Designing a minibinder for a helical face of ferredoxin

How can a small protein grip a surface that offers so little to hold? This site on the target, ferredoxin, is a helical face rich in alanine, with a valine, a leucine and a tyrosine as its larger nonpolar features. Charged and polar side chains lie alongside them, so a binder has to cover the nonpolar surface while accommodating groups that prefer water.

Target sequence: MANQQFEECIDACAACAVACSYCATECLKESNPENLVKCIQLDLECAAICRSAAEVMSLGSRFSAHFCRICADACHACAQECERHAEMGMEHCRLCAEACRQCARVCEQMATSV

Starting minibinder, 78 residues: SLSKEEVIREAREIVREAKKNGEHPVEAMLKIKKVGERLGDKSDVDDIARELKKIARENKRSAEEVAFFGVMFRVVNN

The two are predicted to dock like this:
């Protein structure tokens, strides 16, 4: 059987990176982006961490589970912040939060296998 | 409600048009979400997500974007 959990986690991290990068740039286009600085910072941090985790897992690294722990933590923080803004109608934040919640869930499963 | 084949057909057009017009994958996925909301049988979601990955590859999307389409279809249309 293929290592489906790694593949699922790699895919979730990649998807999260796309969603977070988009969310950050759309937040900058909002009327009052100064109200979104925390969101933008977490988006950018999460995107960077998720891309690194996806690459580390793709390499088959012994550090994969450790990167999943870091990624899950970053995704939780990003999702929490994005959800605040999704409630005010910012759809890019809603999609980002959904991607982050999925990524955190999958990464936590992989992190506990260390 | 739409069959699996109808959702795939509409999503293929959305992905093709998004690539042609330089539309961001997230914007395309928001349109695909609305089509998926009309899916009659939710047991088809995984098959459609796999097909979306193939469609994204056909349209020269990066590996990251391919994963995005597959993952997010499952997440938003479960």
């Amino acid at each position: 059987m293929a290592n489906q959990q790694f593949e699922e986690c790699i895919d979730a991290c990649a998807a999260c990176a796309v969603a977070c990068s988009y969310c950050a740039t759309e937040c900058l286009k909002e009327s009052n982006p100064e109200n979104l600085v925390k969101c933008i910072q977490l988006d950018l941090e999460c995107a960077a961490i998720c891309r690194s985790a996806a690459e580390v897992m793709s390499l088959g690294s012994r550090f994969s589970a450790h990167f999943c722990r870091i990624c899950a933590d970053a995704c939780h923080a990003c999702a929490q912040e994005c959800e605040r803004h999704a409630e005010m109608g910012m759809e890019h934040c809603r999609l980002c939060a959904e991607a982050c919640r999925q990524c955190a869930r999958v990464c936590e499963q992989m992190a506990t296998s260390v | 409600s739409l069959s699996k084949e109808e959702v795939i057909r509409e999503a293929r057009e959305i992905v093709r048009e998004a690539k042609k017009n330089g539309e961001h994958p997230v914007e395309a996925m928001l349109k695909i979400k609305k089509v998926g909301e009309r899916l009659g049988d939710k047991s088809d979601v995984d098959d459609i997500a796999r097909e979306l990955k193939k469609i994204a590859r056909e349209n020269k999307r990066s590996a990251e974007e391919v994963a995005f389409f597959g993952v997010m279809f499952r997440v938003v249309n479960n």

All structures and outcomes here are computed predictions, not laboratory measurements. The binder meets the target mainly through its second and fourth helices. Each design makes a substitution in the current lead, which at first is the starting sequence.

1. Q: What does Ser62→Thr do in a loop of the binder? A: Predicted binding is essentially unchanged. Neither serine nor threonine makes lasting contact with the target, so the extra methyl group probably has nothing to act on. The starting design remains the current lead.

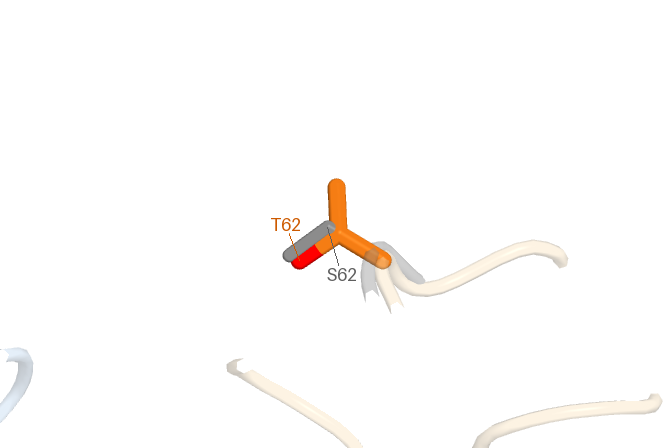
Ser62→Thr, with the old side chain in gray and the new in orange; target residues, blue in other close-ups, are too distant to be drawn. In every panel, a dashed line is a polar contact in that particular model; only those that persist from model to model count as bonds in the text.

2. Q: How does Val71→Arg fare in the binder's fourth helix? A: Predicted binding is much weaker. Valine rests against target Asp11 and Ala15, whereas the arginine variant cannot be placed reliably. Arginine could in principle pair with the aspartate, but its long, charged side chain may not fit so close to the target helix.

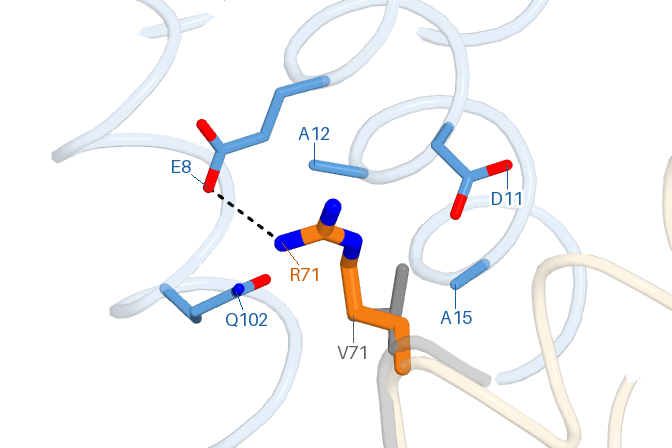
Val71→Arg beside target Glu8, Asp11, Ala12, Ala15 and Gln102.

3. Q: What follows from Met29→Phe in the second helix? A: The modelled interface improves, and this design becomes the current lead. Methionine has no consistent partner, but phenylalanine reaches target Leu95, plausibly burying more nonpolar surface. Other contacts shift too: binder Phe68 gains target Ala19 and binder Met72 gains target Glu98, while binder Val26 leaves Leu95.

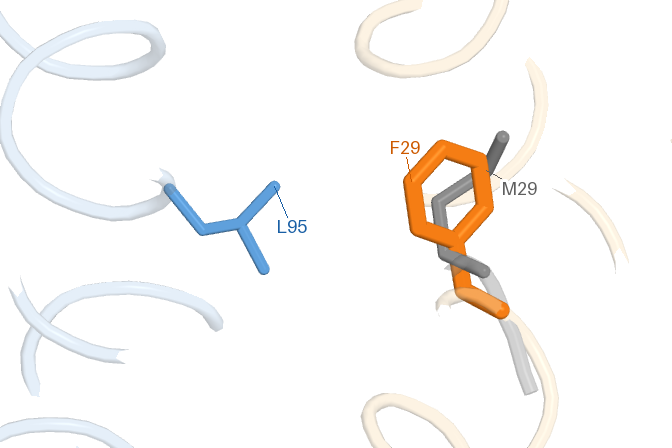
Met29→Phe beside target Leu95.

4. Q: What is the effect of Val71→Glu in the fourth helix? A: It is computed to be highly unfavorable. In the current lead, valine touches target Asp11, Ala12 and Ala15. Glutamate keeps the alanines, leaves Asp11 and forms a hydrogen bond with target Gln102, while binder Met72 picks up Ala15. These gains probably cannot repay the cost of burying a charge, a reading that also fits arginine here.

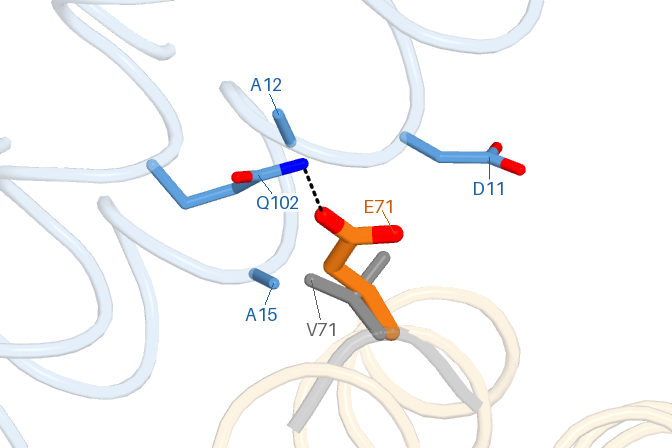
Val71→Glu with target Asp11, Ala12, Ala15 and Gln102.

5. Q: What does Val76→Lys bring to the end of the fourth helix? A: The design scores about level with the current lead and is not kept. Valine only grazes target Leu95 and Glu98; lysine lies against Glu98 and forms salt bridges with it and target Glu91. However, binder Lys33 loses its own bridge to Glu91, and binder Val71 and Val75 part from target Ala12 and Glu98, respectively. The gains and losses may simply cancel.

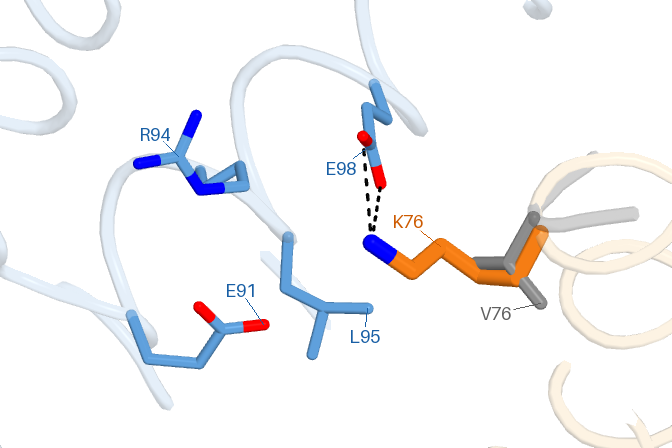
Val76→Lys near target Glu91, Arg94, Leu95 and Glu98.

6. Q: How does the fourth helix respond to Phe68→Trp? A: The modelled interface deteriorates sharply. Phenylalanine sits on a nonpolar patch formed by target Ala15, Val18, Ala19 and Leu95. With tryptophan, no dependable arrangement of the complex emerges. The side chain is still aromatic, but its fused rings may be too large for the space.

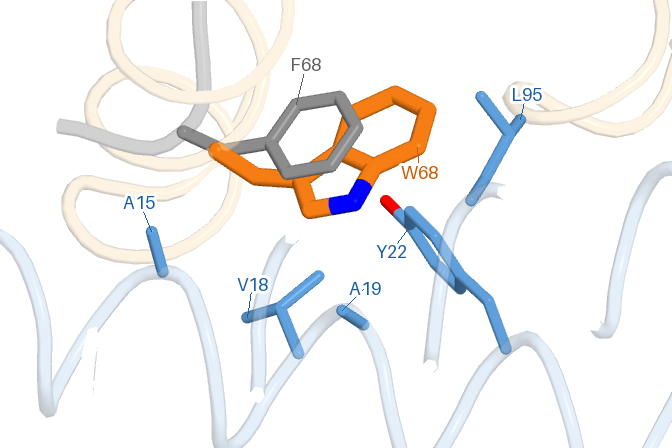
Phe68→Trp among target Ala15, Val18, Ala19, Tyr22 and Leu95.

7. Q: What happens with Phe68→Ile at the same position? A: This design scores far below the current lead. The ring's fit against target Ala15, Val18, Ala19 and Leu95 gives way to an uncertain placement. Isoleucine is hydrophobic but shorter and branched, which suggests that this patch needs a particular shape as well as a nonpolar partner.

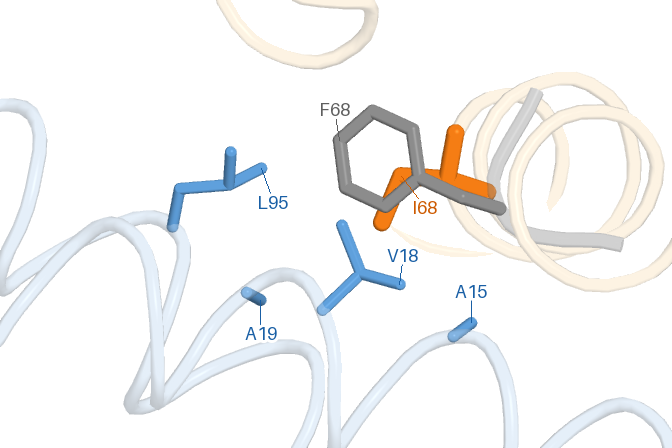
Phe68→Ile facing target Ala15, Val18, Ala19 and Leu95.

8. Q: How does Met72→Tyr fare, one helical turn along? A: Predicted binding becomes far weaker. Methionine lies across target Leu95, Glu98 and Ala99, while the tyrosine variant has no trustworthy position on the target. A flexible, unbranched side chain may follow this surface in a way that a rigid ring cannot.

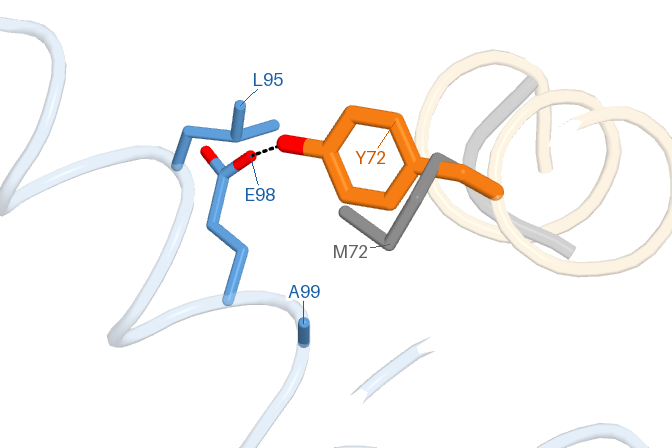
Met72→Tyr with target Leu95, Glu98 and Ala99.

9. Q: What comes of Phe68→Arg in the fourth helix? A: The substitution is computed to be strongly unfavorable. It replaces the ring on target Ala15, Val18, Ala19 and Leu95 with a charged group that is costly to remove from water, and the binding geometry becomes uncertain. Together with tryptophan and isoleucine, this points to a close match for phenylalanine in both shape and chemistry.

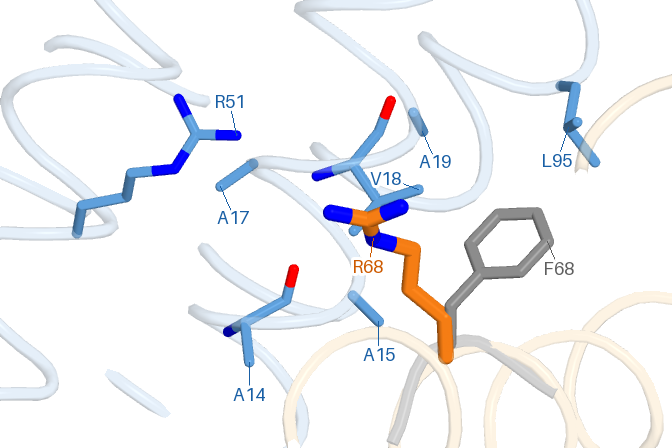
Phe68→Arg, laid onto the earlier design's pose, with target residues including Ala15, Val18, Ala19, Arg51 and Leu95.

10. Q: What does Val75→Ile do late in the fourth helix? A: The modelled interface deteriorates greatly. Both side chains touch target Glu98 and Gln102, but binder Val71 loses target Ala12 and binder Met72 loses Glu98. The extra carbon may nudge the helix away, although these modest changes do not fully explain so large an effect.

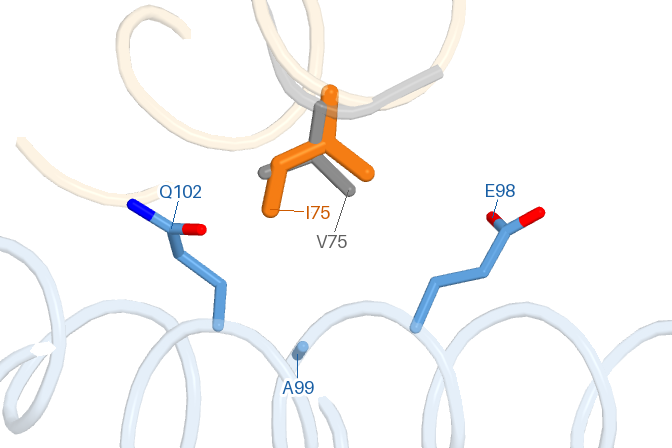
Val75→Ile beside target Glu98, Ala99 and Gln102.

11. Q: What is the result of His24→Ile in the loop before the second helix? A: It scores far below the current lead. Histidine leans on target Tyr22, and with isoleucine the complex is no longer predicted with confidence. A flat, polar ring may suit the tyrosine or support the loop's shape; this design cannot separate the two.

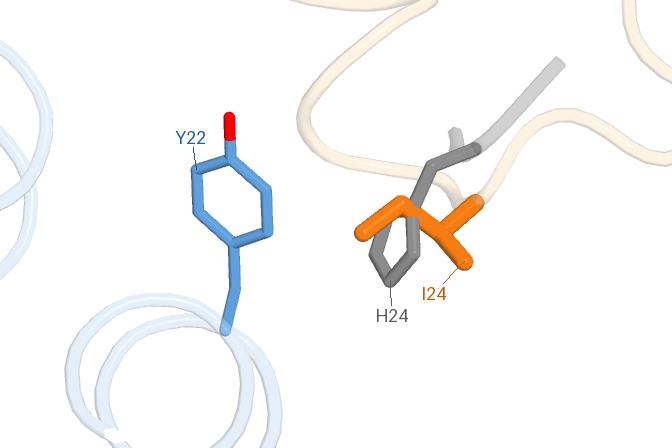
His24→Ile next to target Tyr22.

12. Q: How does Leu30→Phe fare in the second helix? A: Predicted binding is stronger, and Phe30 joins Phe29 in the current lead. Leucine touches only target Glu91. Phenylalanine keeps that contact and also reaches target Tyr22 and Leu95. Its broad ring appears to span the gap between two target helices, covering nonpolar surface on each.

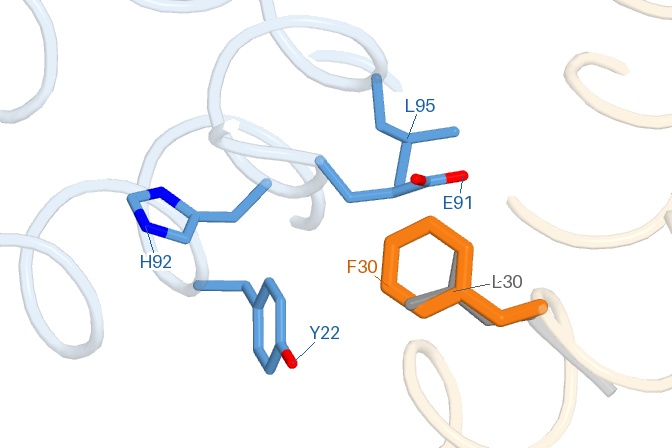
Leu30→Phe among target Tyr22, Glu91, His92 and Leu95.

13. Q: What does Glu27→Tyr do near the start of the second helix? A: It is computed to be very unfavorable. Glutamate lies against target Tyr22 and hydrogen bonds to it, but sits near the like charge of target Glu26. Tyrosine removes that repulsion and still touches Tyr22, yet the hydrogen bond disappears, and binder Phe68 loses target Ala19. Those losses seem to outweigh the relief.

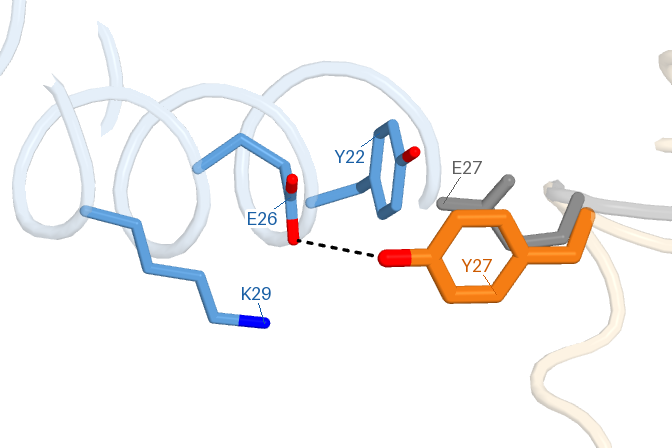
Glu27→Tyr with target Tyr22, Glu26 and Lys29.

14. Q: How does Glu27→Met compare with the current lead? A: Predicted binding is weaker. Methionine also stays against target Tyr22 and removes the charge near target Glu26, and it too gives up the hydrogen bond. Since no contacts change elsewhere, that missing bond is the likeliest cause.

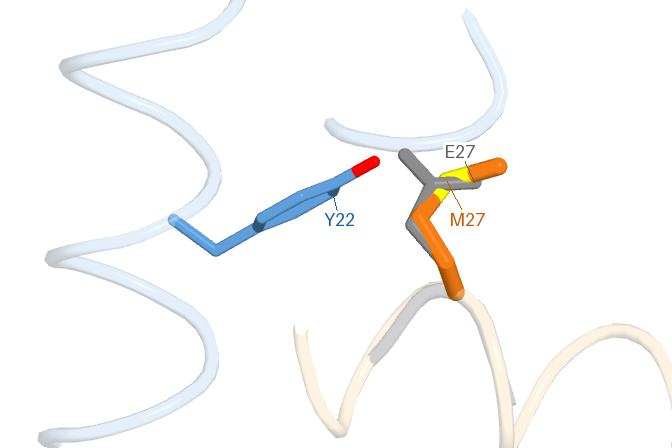
Glu27→Met beside target Tyr22.

15. Q: What follows from Phe30→Ile in the second helix? A: The design scores below the current lead. Isoleucine retains target Glu91 and Leu95 but falls short of target Tyr22, and binder Phe68 slips off Leu95. Leucine also misses the tyrosine, which suggests that the ring's reach is what matters here.

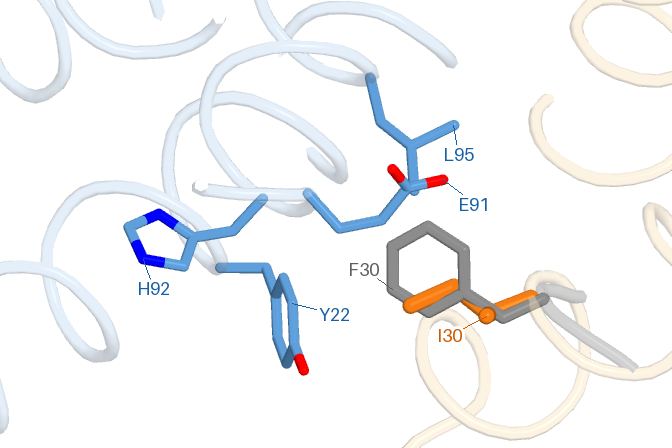
Phe30→Ile facing target Tyr22, Glu91, His92 and Leu95.

16. Q: What happens with Phe30→Pro? A: The modelled interface deteriorates. Proline keeps target Leu95 but loses Tyr22 and Glu91, and binder Phe68 parts from target Ala19 and Leu95. Binder Glu27 is no longer close to target Glu26, though apparently that does not offset the thinner packing. Proline also lacks a backbone amide hydrogen and may disturb the helix.

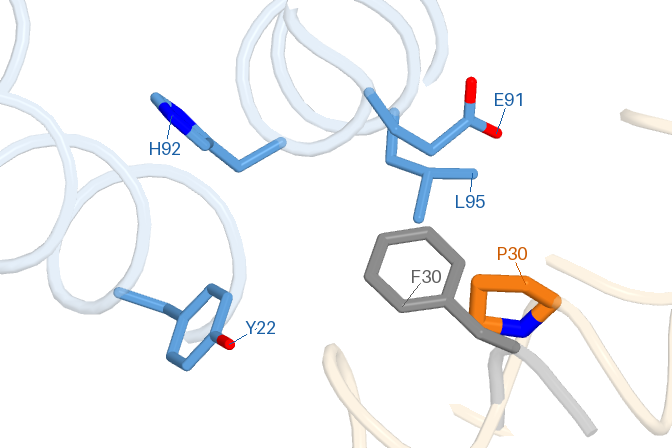
Phe30→Pro with target Tyr22, Glu91, His92 and Leu95.

17. Q: What is the effect of Glu27→Asp in the second helix? A: It is computed to be favorable and is carried into the current lead. Aspartate, shorter by one carbon, preserves both the packing and the hydrogen bond with target Tyr22, but its charge no longer sits near target Glu26. Unlike tyrosine and methionine, it seems to ease the repulsion without sacrificing the bond.

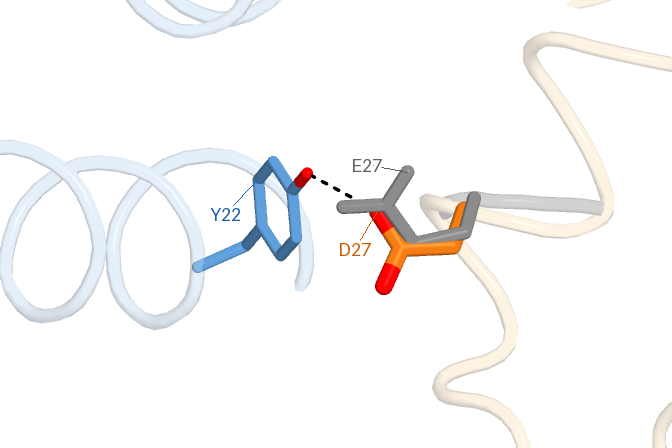
Glu27→Asp next to target Tyr22.

18. Q: What does Glu64→Arg do early in the fourth helix? A: Predicted binding is much weaker. Glutamate rests on target Ala14 and Val18 and forms a salt bridge with target Arg51. Arginine still touches these residues but sets one positive charge beside another, probably the main penalty. Binder Phe68 also loses target Ala19, and binder Met72 loses target Glu98.

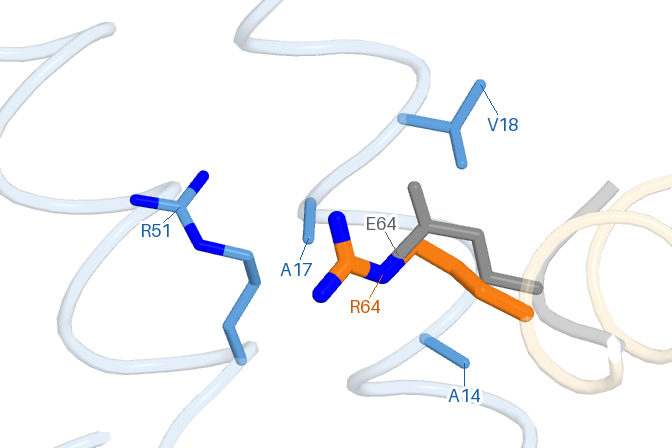
Glu64→Arg with target Ala14, Ala17, Val18 and Arg51.

The best design overall carries Met29→Phe + Leu30→Phe + Glu27→Asp. It scores far above the starting design, and its interface is predicted with confidence.

Final sequence: SLSKEEVIREAREIVREAKKNGEHPVDAFFKIKKVGERLGDKSDVDDIARELKKIARENKRSAEEVAFFGVMFRVVNN

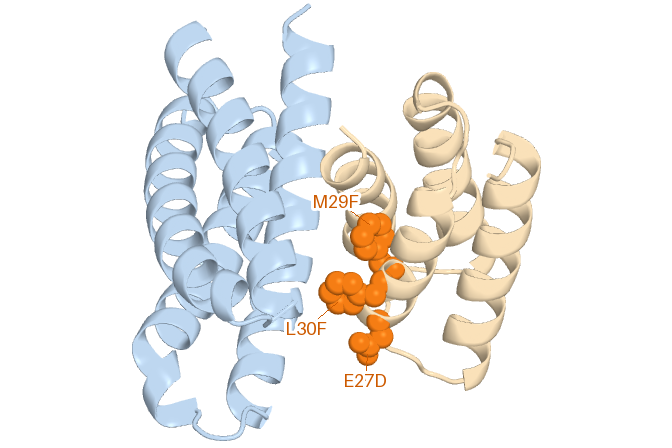
The whole final complex, with the target in pale blue, the binder in pale orange and the side chains that differ from the start as orange spheres.

For this target, the predictions favor a closely fitted nonpolar center on the binder's fourth helix. Binder Phe68 covers target Ala15, Val18, Ala19 and Leu95. Beside it, the binder's small Val71 meets target Asp11 and Ala15, its flexible Met72 crosses target Leu95, Glu98 and Ala99, and its compact Val75 meets target Glu98 and Gln102. On the second helix, phenylalanines are favored at positions 29 and 30, both reaching target Leu95 and the latter also target Tyr22.

Around that center, the favored polar groups are binder His24 against target Tyr22, a short hydrogen-bonding acid at binder position 27, and binder Glu64 opposite target Arg51. Binder Lys53 also pairs with target Asp11, though no design tests it. The predictions argue against charge at binder positions 68 and 71, a different shape at 68, added bulk at 72 or 75, and a positive charge at 64. They also disfavor giving up the rings at 24 and 30 or the hydrogen bond to target Tyr22.